The binder covered an exposed strand of its target, a DUF4189 domain-containing protein from Pseudomonadota, along with the neighbouring strands and loops and one side of a helix.

Target sequence: MVGLRCSFLALLTASVLWPVTAAAQTFVCPNGPGPGEIQVGTTGGSGGIAVIPICASDGSEDSSEDADSPSDGPVWETRWGAIARGKAGGWGAVSDMLSERSAKQAALKQCETTASSRRAACKVSITYYNQCAVYVWGSSGGVSSSAVDITTASQQALALCGKTSSDCEILYSNCSYPKQLN

Starting binder, a 69-residue minibinder: GFDIESYEYEEDGNTYVLVYIDDDNNTNAMQFAFVDDEPIPLTLSDEDDDETYLLTLYPDGTYTFELIQ

Backbone model:
Amino acid sequence: MVGLRCSFLALLTASVLWPVTAAAQTFVCPNGPGPGEIQVGTTGGSGGIAVIPICASDGSEDSSEDADSPSDGPVWETRWGAIARGKAGGWGAVSDMLSERSAKQAALKQCETTASSRRAACKVSITYYNQCAVYVWGSSGGVSSSAVDITTASQQALALCGKTSSDCEILYSNCSYPKQLN
Amino acid sequence: GFDIESYEYEEDGNTYVLVYIDDDNNTNAMQFAFVDDEPIPLTLSDEDDDETYLLTLYPDGTYTFELIQ
């Protein structure tokens, strides 16, 4: 007689807690770096576009929302995106989502829609926040790329695609920049 | 599994691009930066194989890559 053991689900908790897409990424930081962050550059500043700081996180768990700092300046809401890809050529990409989880779910749903004839397992390729992403496709495969601006993400993806393909095409290009709330 | 291809900094010298290929032959590129020259630990998970890897990036351009579950 075998007792019911729900403990088998504990093995499924080996899911990624630090998705490579969240830690260490660069991001735009309109108010400059906060606690646990450093400024690593700027983007914009041409054609009358304002210069926007670029930051990186040191990986600390200091993600306390609204640290107790007095706030006279703008309040910015983090925006997420994701790219998902399936084996039968399905893909999905979303931007401006309020959480990583919702971005993943929406990208997967889109990917499954475009690969509906096969039910090919779609898998999230990248997630990103407060930055941009590009998906490039070529005859030898696709490239998902994330960076703080479209120019950089596009150059990265096209360069990588061009190593093996001569017919590279941008299929998705968008930014999930912080949204000012006030 | 994952295949870590390389990472190189951009011309400004402050940011880098990590390139990796998953076992479905999807290529991924991520812009990142080092903070205070500390190594960056990244976790890569392959849901199909229930495997988790630790990728550690070092400012000198080297990395370590090991299966941890």
């Amino acid at each position: 007689m075998v007792g019911l053991r729900c403990s088998f689900l504990a093995l499924l908790t080996a899911s990624v807690l630090w998705p490579v897409t969240a830690a260490a990424q660069t991001f735009v930081c309109p108010n400059g770096p906060g606690p646990g962050e450093i400024q690593v550059g700027t983007t914009g500043g041409s054609g009358g576009i304002a210069v926007i700081p670029i930051c990186a996180s040191d990986g600390s768990e200091d993600s306390s929302e609204d640290a107790d700092s007095p706030s006279d300046g703008p309040v910015w809401e983090t925006r997420w995106g994701a790219i998902a890809r399936g084996k039968a050529g399905g893909w999905g990409a979303v931007s401006d989502m309020l959480s990583e989880r919702s971005a993943k779910q929406a990208a997967l749903k889109q990917c499954e829609t475009t690969a509906s004839s096969r039910r090919a397992a779609c898998k999230v390729s990248i997630t990103y926040y407060n930055q941009c992403a590009v998906y490039v496709w070529g005859s030898s495969g696709g490239v998902s790329s994330s960076a703080v601006d479209i120019t950089t993400a596009s150059q990265q993806a096209l360069a990588l695609c061009g190593k093996t393909s001569s017919d590279c095409e941008i299929l998705y290009s968008n930014c999930s920049y912080p949204k000012q709330l006030n | 599994g994952f295949d870590i291809e390389s990472y190189e900094y951009e011309e400004d010298g402050n940011t880098y691009v990590l390139v990796y290929i998953d076992d479905d032959n999807n290529t991924n590129a991520m812009q990142f930066a080092f903070v205070d020259d500390e190594p960056i630990p990244l976790t890569l998970s392959d849901e199909d194989d229930d495997e988790t890897y630790l990728l550690t990036l070092y400012p000198d351009g080297t990395y370590t890559f090991e299966l941890i579950q």

At the outset, the binder's third strand paired backbone to backbone with target Ser144 and Ser146. Its second strand rested against target helix residues Gln156 and Leu160, and an acidic loop met target Lys87 and Lys123. Every structure here, and every gain, loss or tie, was computed rather than measured. Each trial mutated the template, meaning the best binder up to that point.

## Trial 1: positions 17, 30 and 33

With p.Val17Thr, p.Met30Arg and p.Ala33Phe included, the binder was predicted to outbind the starting design, and it became the template. On the second strand, Val17 had packed against target Gln156, whereas threonine, similar in shape but bearing a hydroxyl, hydrogen-bonded to it. On the third strand, Met30 had lain against target Gln25; arginine instead packed on target Ile126 and hydrogen-bonded to the backbone of target Thr127. Loop residue Ala33 had touched target Val40, but phenylalanine found no steady partner.

The binder also shifted, gaining a backbone pairing with target Gly142 and losing its hydrogen bonds to target Thr26. The added polar contacts may have helped, though no single mutation could be credited.

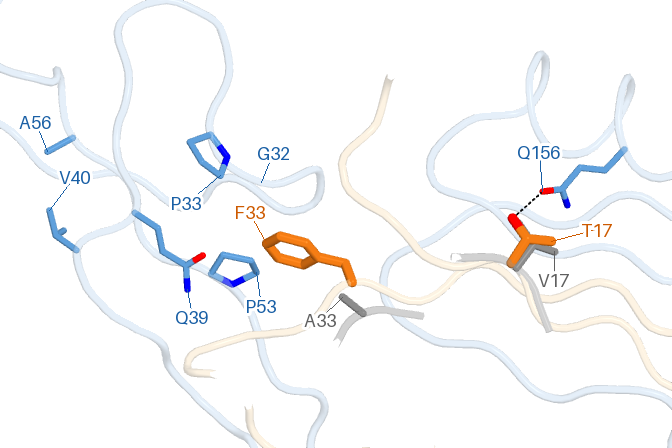
The p.Ala33Phe and p.Val17Thr sites, with old side chains in gray, new ones in orange and target residues, including Val40, Ala56 and Gln156, in blue. In every panel, a dashed line is a polar contact in that particular model; the text counts only contacts that most of the models share.

## Trial 2: position 30

The mutation p.Arg30Phe likely made the binder much looser than the template. No reliable bound arrangement emerged. A phenyl ring could in principle pack on target Ile126, but it cannot donate a hydrogen bond to the backbone of target Thr127, which suggested that hydrophobic bulk alone was insufficient here.

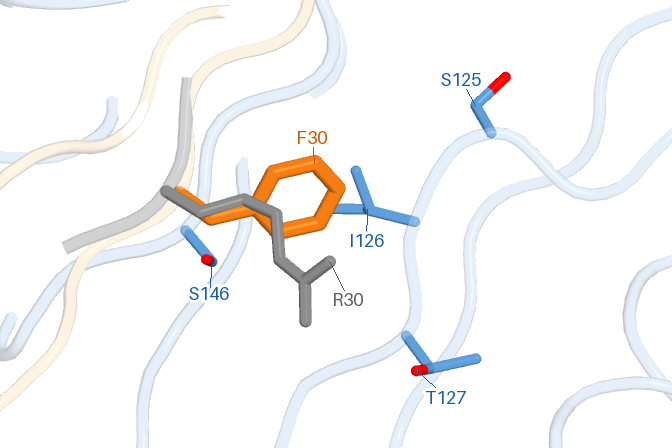
The p.Arg30Phe variant laid onto the template's pose, near target Ile126 and Thr127.

## Trial 3: positions 6, 30 and 33

For p.Ser6Glu, p.Arg30Met and p.Phe33Lys, the predicted binding outlook was strongly negative, and the binder could not be placed with confidence. Neither Ser6, on the first strand, nor Phe33 had held a steady contact, so losing arginine's hydrogen bond was the obvious suspect. However, the starting design had docked with methionine at this position, and the two new charges may also have mattered.

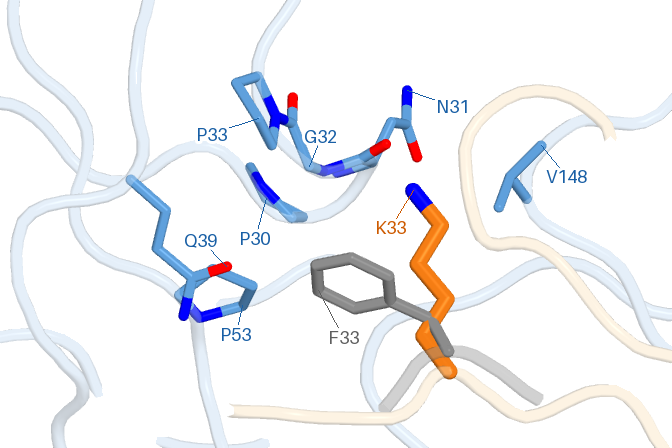
The p.Phe33Lys site laid onto the template's pose, near target Pro30, Asn31 and Val148.

## Trial 4: position 30

As long as it carried p.Arg30Gly, the binder was expected to fall far short of the template. Its position on the target became uncertain. Glycine removed the side chain that had reached target Ile126 and Thr127, and its flexibility may also have weakened the pairing strand.

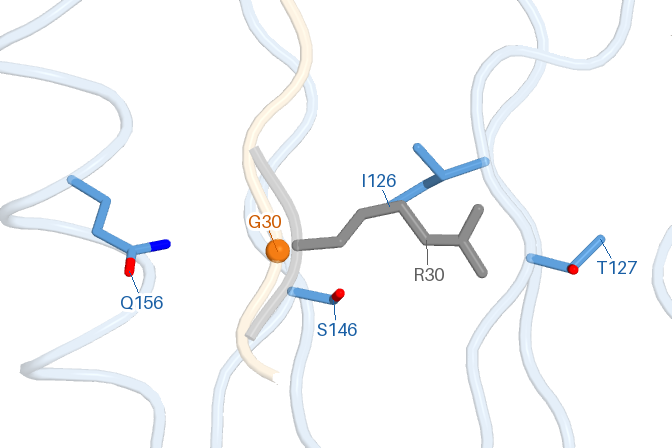
The p.Arg30Gly variant laid onto the template's pose, near target Ile126, Thr127 and Ser146.

## Trial 5: positions 23, 24 and 35

Together, p.Asp23Met, p.Asp24Trp and p.Val35Met probably loosened binding a great deal, leaving no dependable model of the complex. Of these binder loop residues, Asp23 had lacked a steady partner and Val35 had only grazed target Val51, but Asp24 had formed salt bridges with target Lys87 and Lys123. Replacing that carboxylate with an uncharged ring was the most plausible cost.

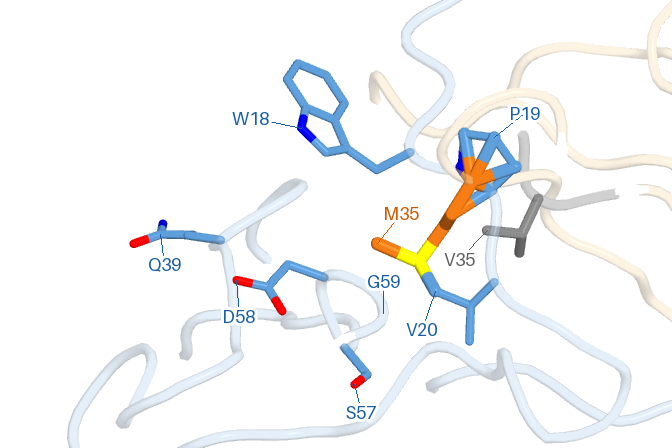
The p.Val35Met site, with target Gln39, Ser57 and Asp58.

## Trial 6: position 24

The computed outlook for p.Asp24Arg was sharply unfavorable, and no convincing complex formed. The mutation put a positive charge where aspartate had bridged target Lys87 and Lys123, presumably exchanging attraction for repulsion. Made alone, it pointed more directly to a preference for an acid here.

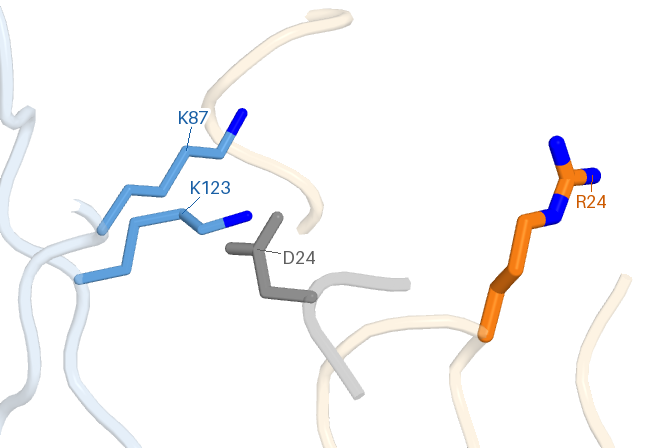
The p.Asp24Arg variant laid onto the template's pose, beside target Lys87 and Lys123.

## Trial 7: position 26

With p.Asn26Glu present, the binder was predicted to underperform the template. Asn26, on the third strand, had packed against and hydrogen-bonded to target Arg85. Glutamate kept the packing, formed a salt bridge with that arginine and hydrogen-bonded to the backbone of target Gly142.

Locally this looked attractive, but the binder moved: its Asn25 lost a hydrogen bond to the backbone of target Ser140, and its Asn28 came off target Ser125. Accommodating the longer side chain may have cost more than the charge pair returned.

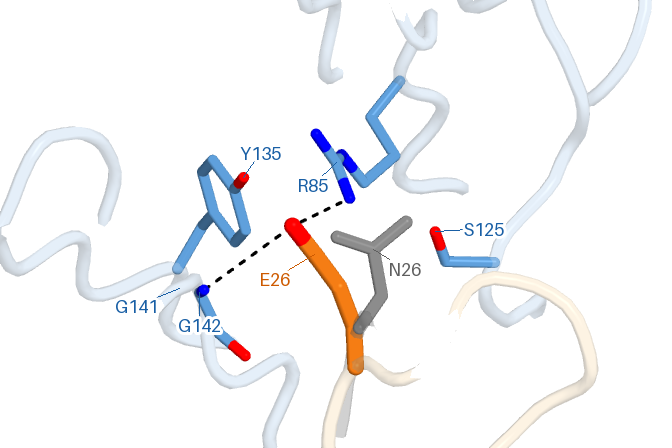
The p.Asn26Glu site, with target Arg85, Ser125 and Gly142.

## Trial 8: positions 29, 30 and 33

Combining p.Ala29Pro, p.Arg30Glu and p.Phe33Ile likely produced a far weaker binder, whose placement was unresolved. Ala29 had paired with the backbone of target Ser144 and Ser146 and packed on target Ser145. Proline lacks the amide hydrogen that such pairing needs, while glutamate could not replace arginine as a donor to target Thr127. Either might have sufficed; Phe33 had no steady contact to lose.

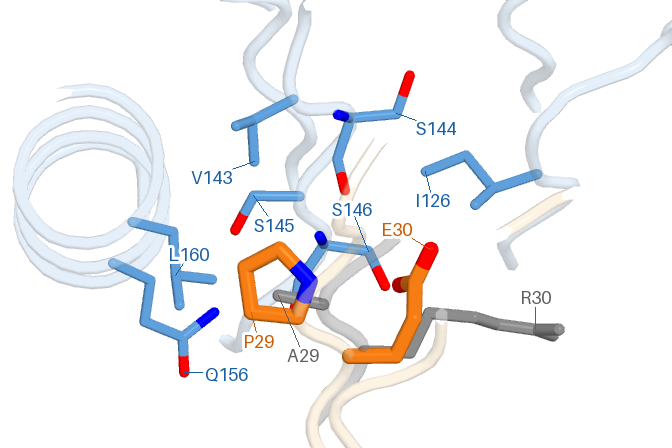
The p.Ala29Pro and p.Arg30Glu sites laid onto the template's pose, near target Ile126, Ser144 and Ser146.

## Trial 9: positions 19, 24 and 26

Binding prospects for p.Val19Trp, p.Asp24Arg and p.Asn26Gln were predicted to be very poor, with no trustworthy docked position. Tryptophan added bulk where second-strand Val19 had packed on target Leu160, and glutamine lengthened the side chain facing target Arg85. Since the charge reversal at position 24 had been very damaging alone, little could be concluded about either companion.

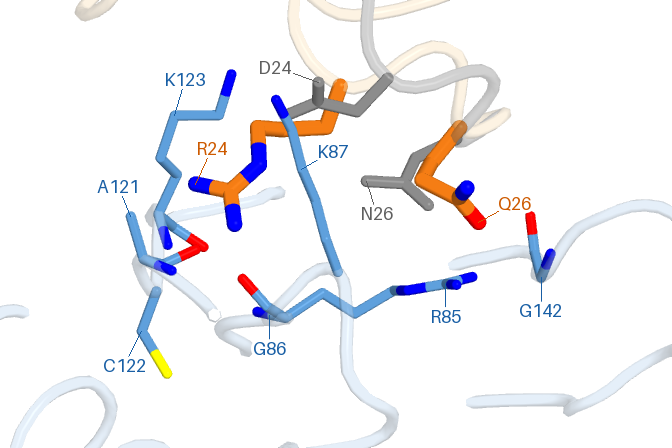
The p.Asp24Arg and p.Asn26Gln sites laid onto the template's pose, near target Arg85, Lys87 and Lys123.

## Trial 10: position 28

Carrying p.Asn28Ala, the binder was expected to outbind the template, and it took over that role. Third-strand Asn28 had packed on target Ser125 and Ile126, whereas alanine only brushed those residues and target Ser144. The binder resettled, and its Asp46 gained a salt bridge with target Lys123. Removing a polar amide from the interface may have allowed better seating, even with less direct contact.

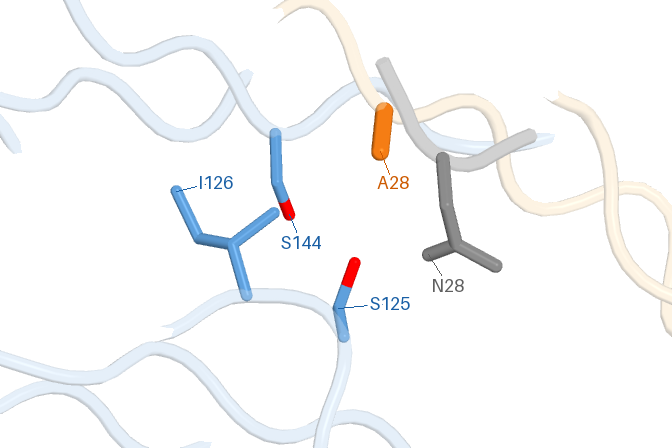
The p.Asn28Ala site, with target Ser125, Ile126 and Ser144.

## Trial 11: positions 22, 29 and 38

The set p.Asp22Glu, p.Ala29Pro and p.Glu38Gln likely left the binder much looser than the new template. It could not be docked reliably. Second-strand Asp22 had been in marginal contact with target Lys123, and loop residue Glu38 had no steady partner. Proline again seemed the likeliest cause, since it would interrupt Ala29's backbone bonding to the target strand, although it was never tested alone.

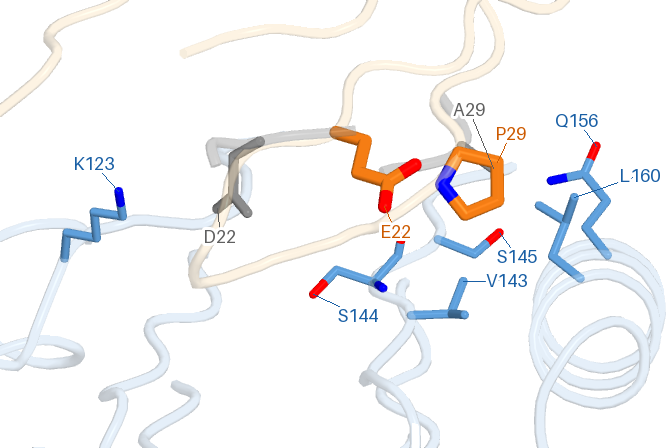
The p.Ala29Pro and p.Asp22Glu sites laid onto the template's pose, near target Lys123, Ser144 and Ser145.

## Trial 12: positions 19, 20 and 29

For p.Val19Met, p.Tyr20Phe and p.Ala29Val, the modelled outlook was decidedly negative, and the binding mode became unclear. Methionine lengthened the residue resting on target Leu160, and phenylalanine removed the hydroxyl from Tyr20, which had skimmed target Ser125 and Ile126. Valine can pair through its backbone, but its branched side chain may have been crowded where Ala29 lay against target Ser145. These effects could not be separated.

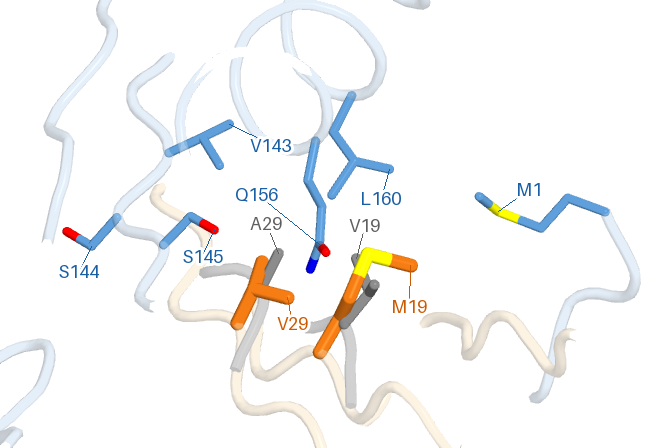
The p.Ala29Val and p.Val19Met sites, with target Ser145, Gln156 and Leu160.

## Trial 13: positions 30, 32 and 38

With p.Arg30Lys, p.Phe32Tyr and p.Glu38Asp in place, the binder was predicted to trail the template badly. Though all were conservative, no credible complex resulted. Only Arg30 had held steady contacts, with target Ile126 and Thr127. Lysine kept the charge but lacked the reach and flat guanidinium group, so geometry may have mattered more than charge, if the other mutations were harmless.

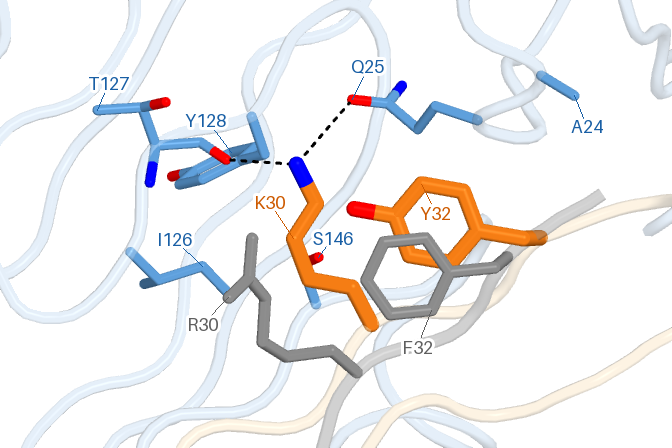
The p.Arg30Lys and p.Phe32Tyr sites, with target Gln25, Ile126 and Thr127.

## Trial 14: positions 24, 32 and 33

Introducing p.Asp24Met, p.Phe32Asp and p.Phe33Met probably weakened binding greatly, and the binder had no well-defined seat. Methionine could not preserve Asp24's salt bridges to target Lys87 and Lys123. Phe33, which in this template packed on target Thr26, Val40 and Ala56, lost its ring. Phe32 had no steady contact, but aspartate is a poor strand former and may have added to the damage.

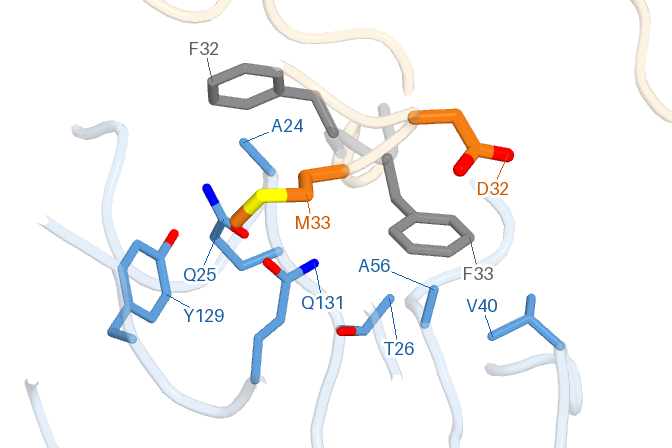
The p.Phe33Met and p.Phe32Asp sites laid onto the template's pose, near target Thr26, Val40 and Ala56.

## Trial 15: positions 12, 15 and 26

The predicted outlook for p.Asp12Lys, p.Thr15Ser and p.Asn26Asp was positive, and this variant became the template. Binder positions 12, in a loop, and 15, on the second strand, had no steady target contact before or after. Asp26 replaced asparagine's hydrogen bond to target Arg85 with a salt bridge and also bonded to the backbone of target Gly142.

As the binder shifted, its Asp22 took over from its Asp46 in bridging target Lys123, and its Gln31 and Phe33 packed on target Val148. Glutamate had made similar local contacts yet fared worse, so aspartate's shorter reach may have fitted better, though it was not tested in isolation.

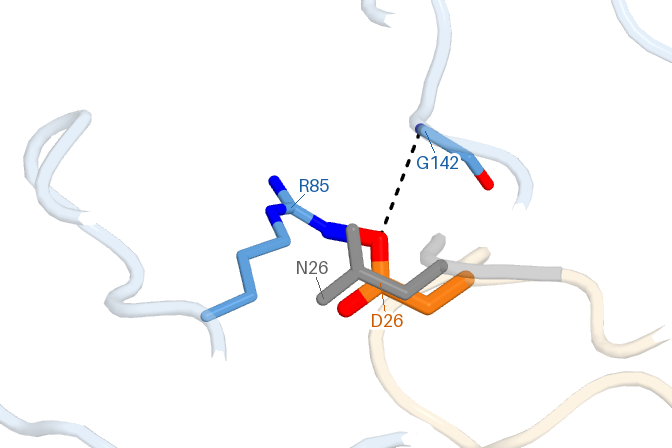
The p.Asn26Asp site, with target Arg85 and Gly142.

## Trial 16: position 17

Once it contained p.Thr17Leu, the binder was expected to bind far less well than the template. Thr17 had by then only lightly touched target Gln156, and leucine packed against it, so the contacts did not explain the loss. One possibility was that this strand position preferred a compact, beta-branched residue such as threonine or the original valine.

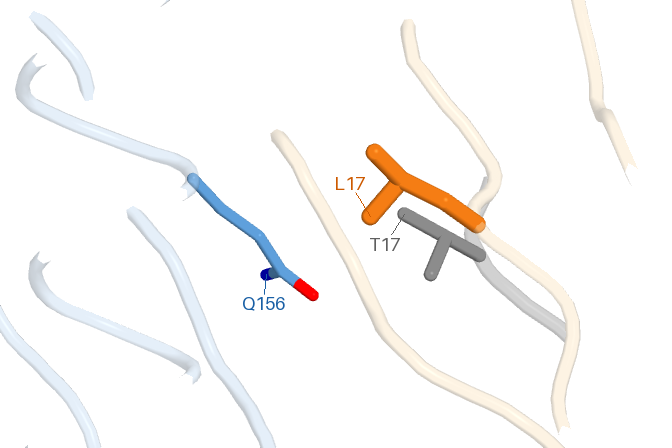
The p.Thr17Leu site, with target Gln156.

## The resulting design

The best design overall came from trial 15 and carried p.Asp12Lys, p.Thr15Ser, p.Val17Thr, p.Asn26Asp, p.Asn28Ala, p.Met30Arg and p.Ala33Phe. It was predicted to bind far better than the starting design, with a confidently modelled interface.

Final sequence: GFDIESYEYEEKGNSYTLVYIDDDNDTAARQFFFVDDEPIPLTLSDEDDDETYLLTLYPDGTYTFELIQ

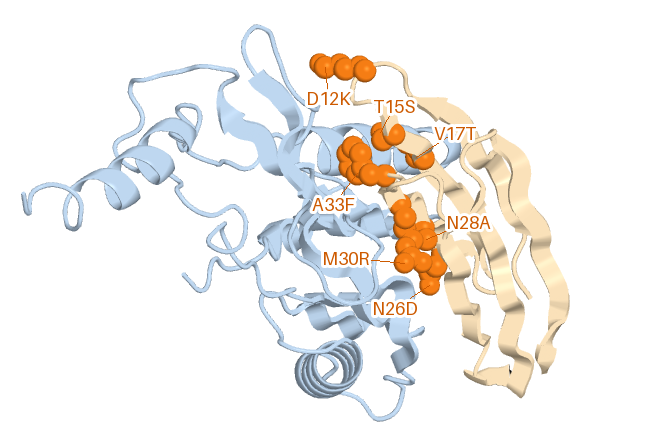
The whole final complex, with the target in pale blue, the binder in pale orange and side chains that differ from the start as orange spheres.

The predictions favored an unbroken binder strand, with Thr27, Ala29 and Gln31 pairing along target Gly142, Ser144 and Ser146. On that strand they favored alanine at positions 28 and 29, and arginine at 30 to pack on target Ile126 and bond to the backbone of target Thr127. They also favored short acids facing the target's basic patch: binder Asp26 at target Arg85, and binder Asp22, Asp24 and Asp48 around target Lys123, with the last two also reaching target Lys87. Binder Val19, Phe33 and Val35 supplied packing on target Leu160, Val148 and Thr42, respectively.

The clearest things to avoid, each predicted to weaken binding on its own, were phenylalanine or glycine at binder position 30, arginine at 24, glutamate at 26 and leucine at 17. Proline in the pairing strand and hydrophobic replacements for Asp24 also looked unfavorable, though they were seen only alongside other mutations.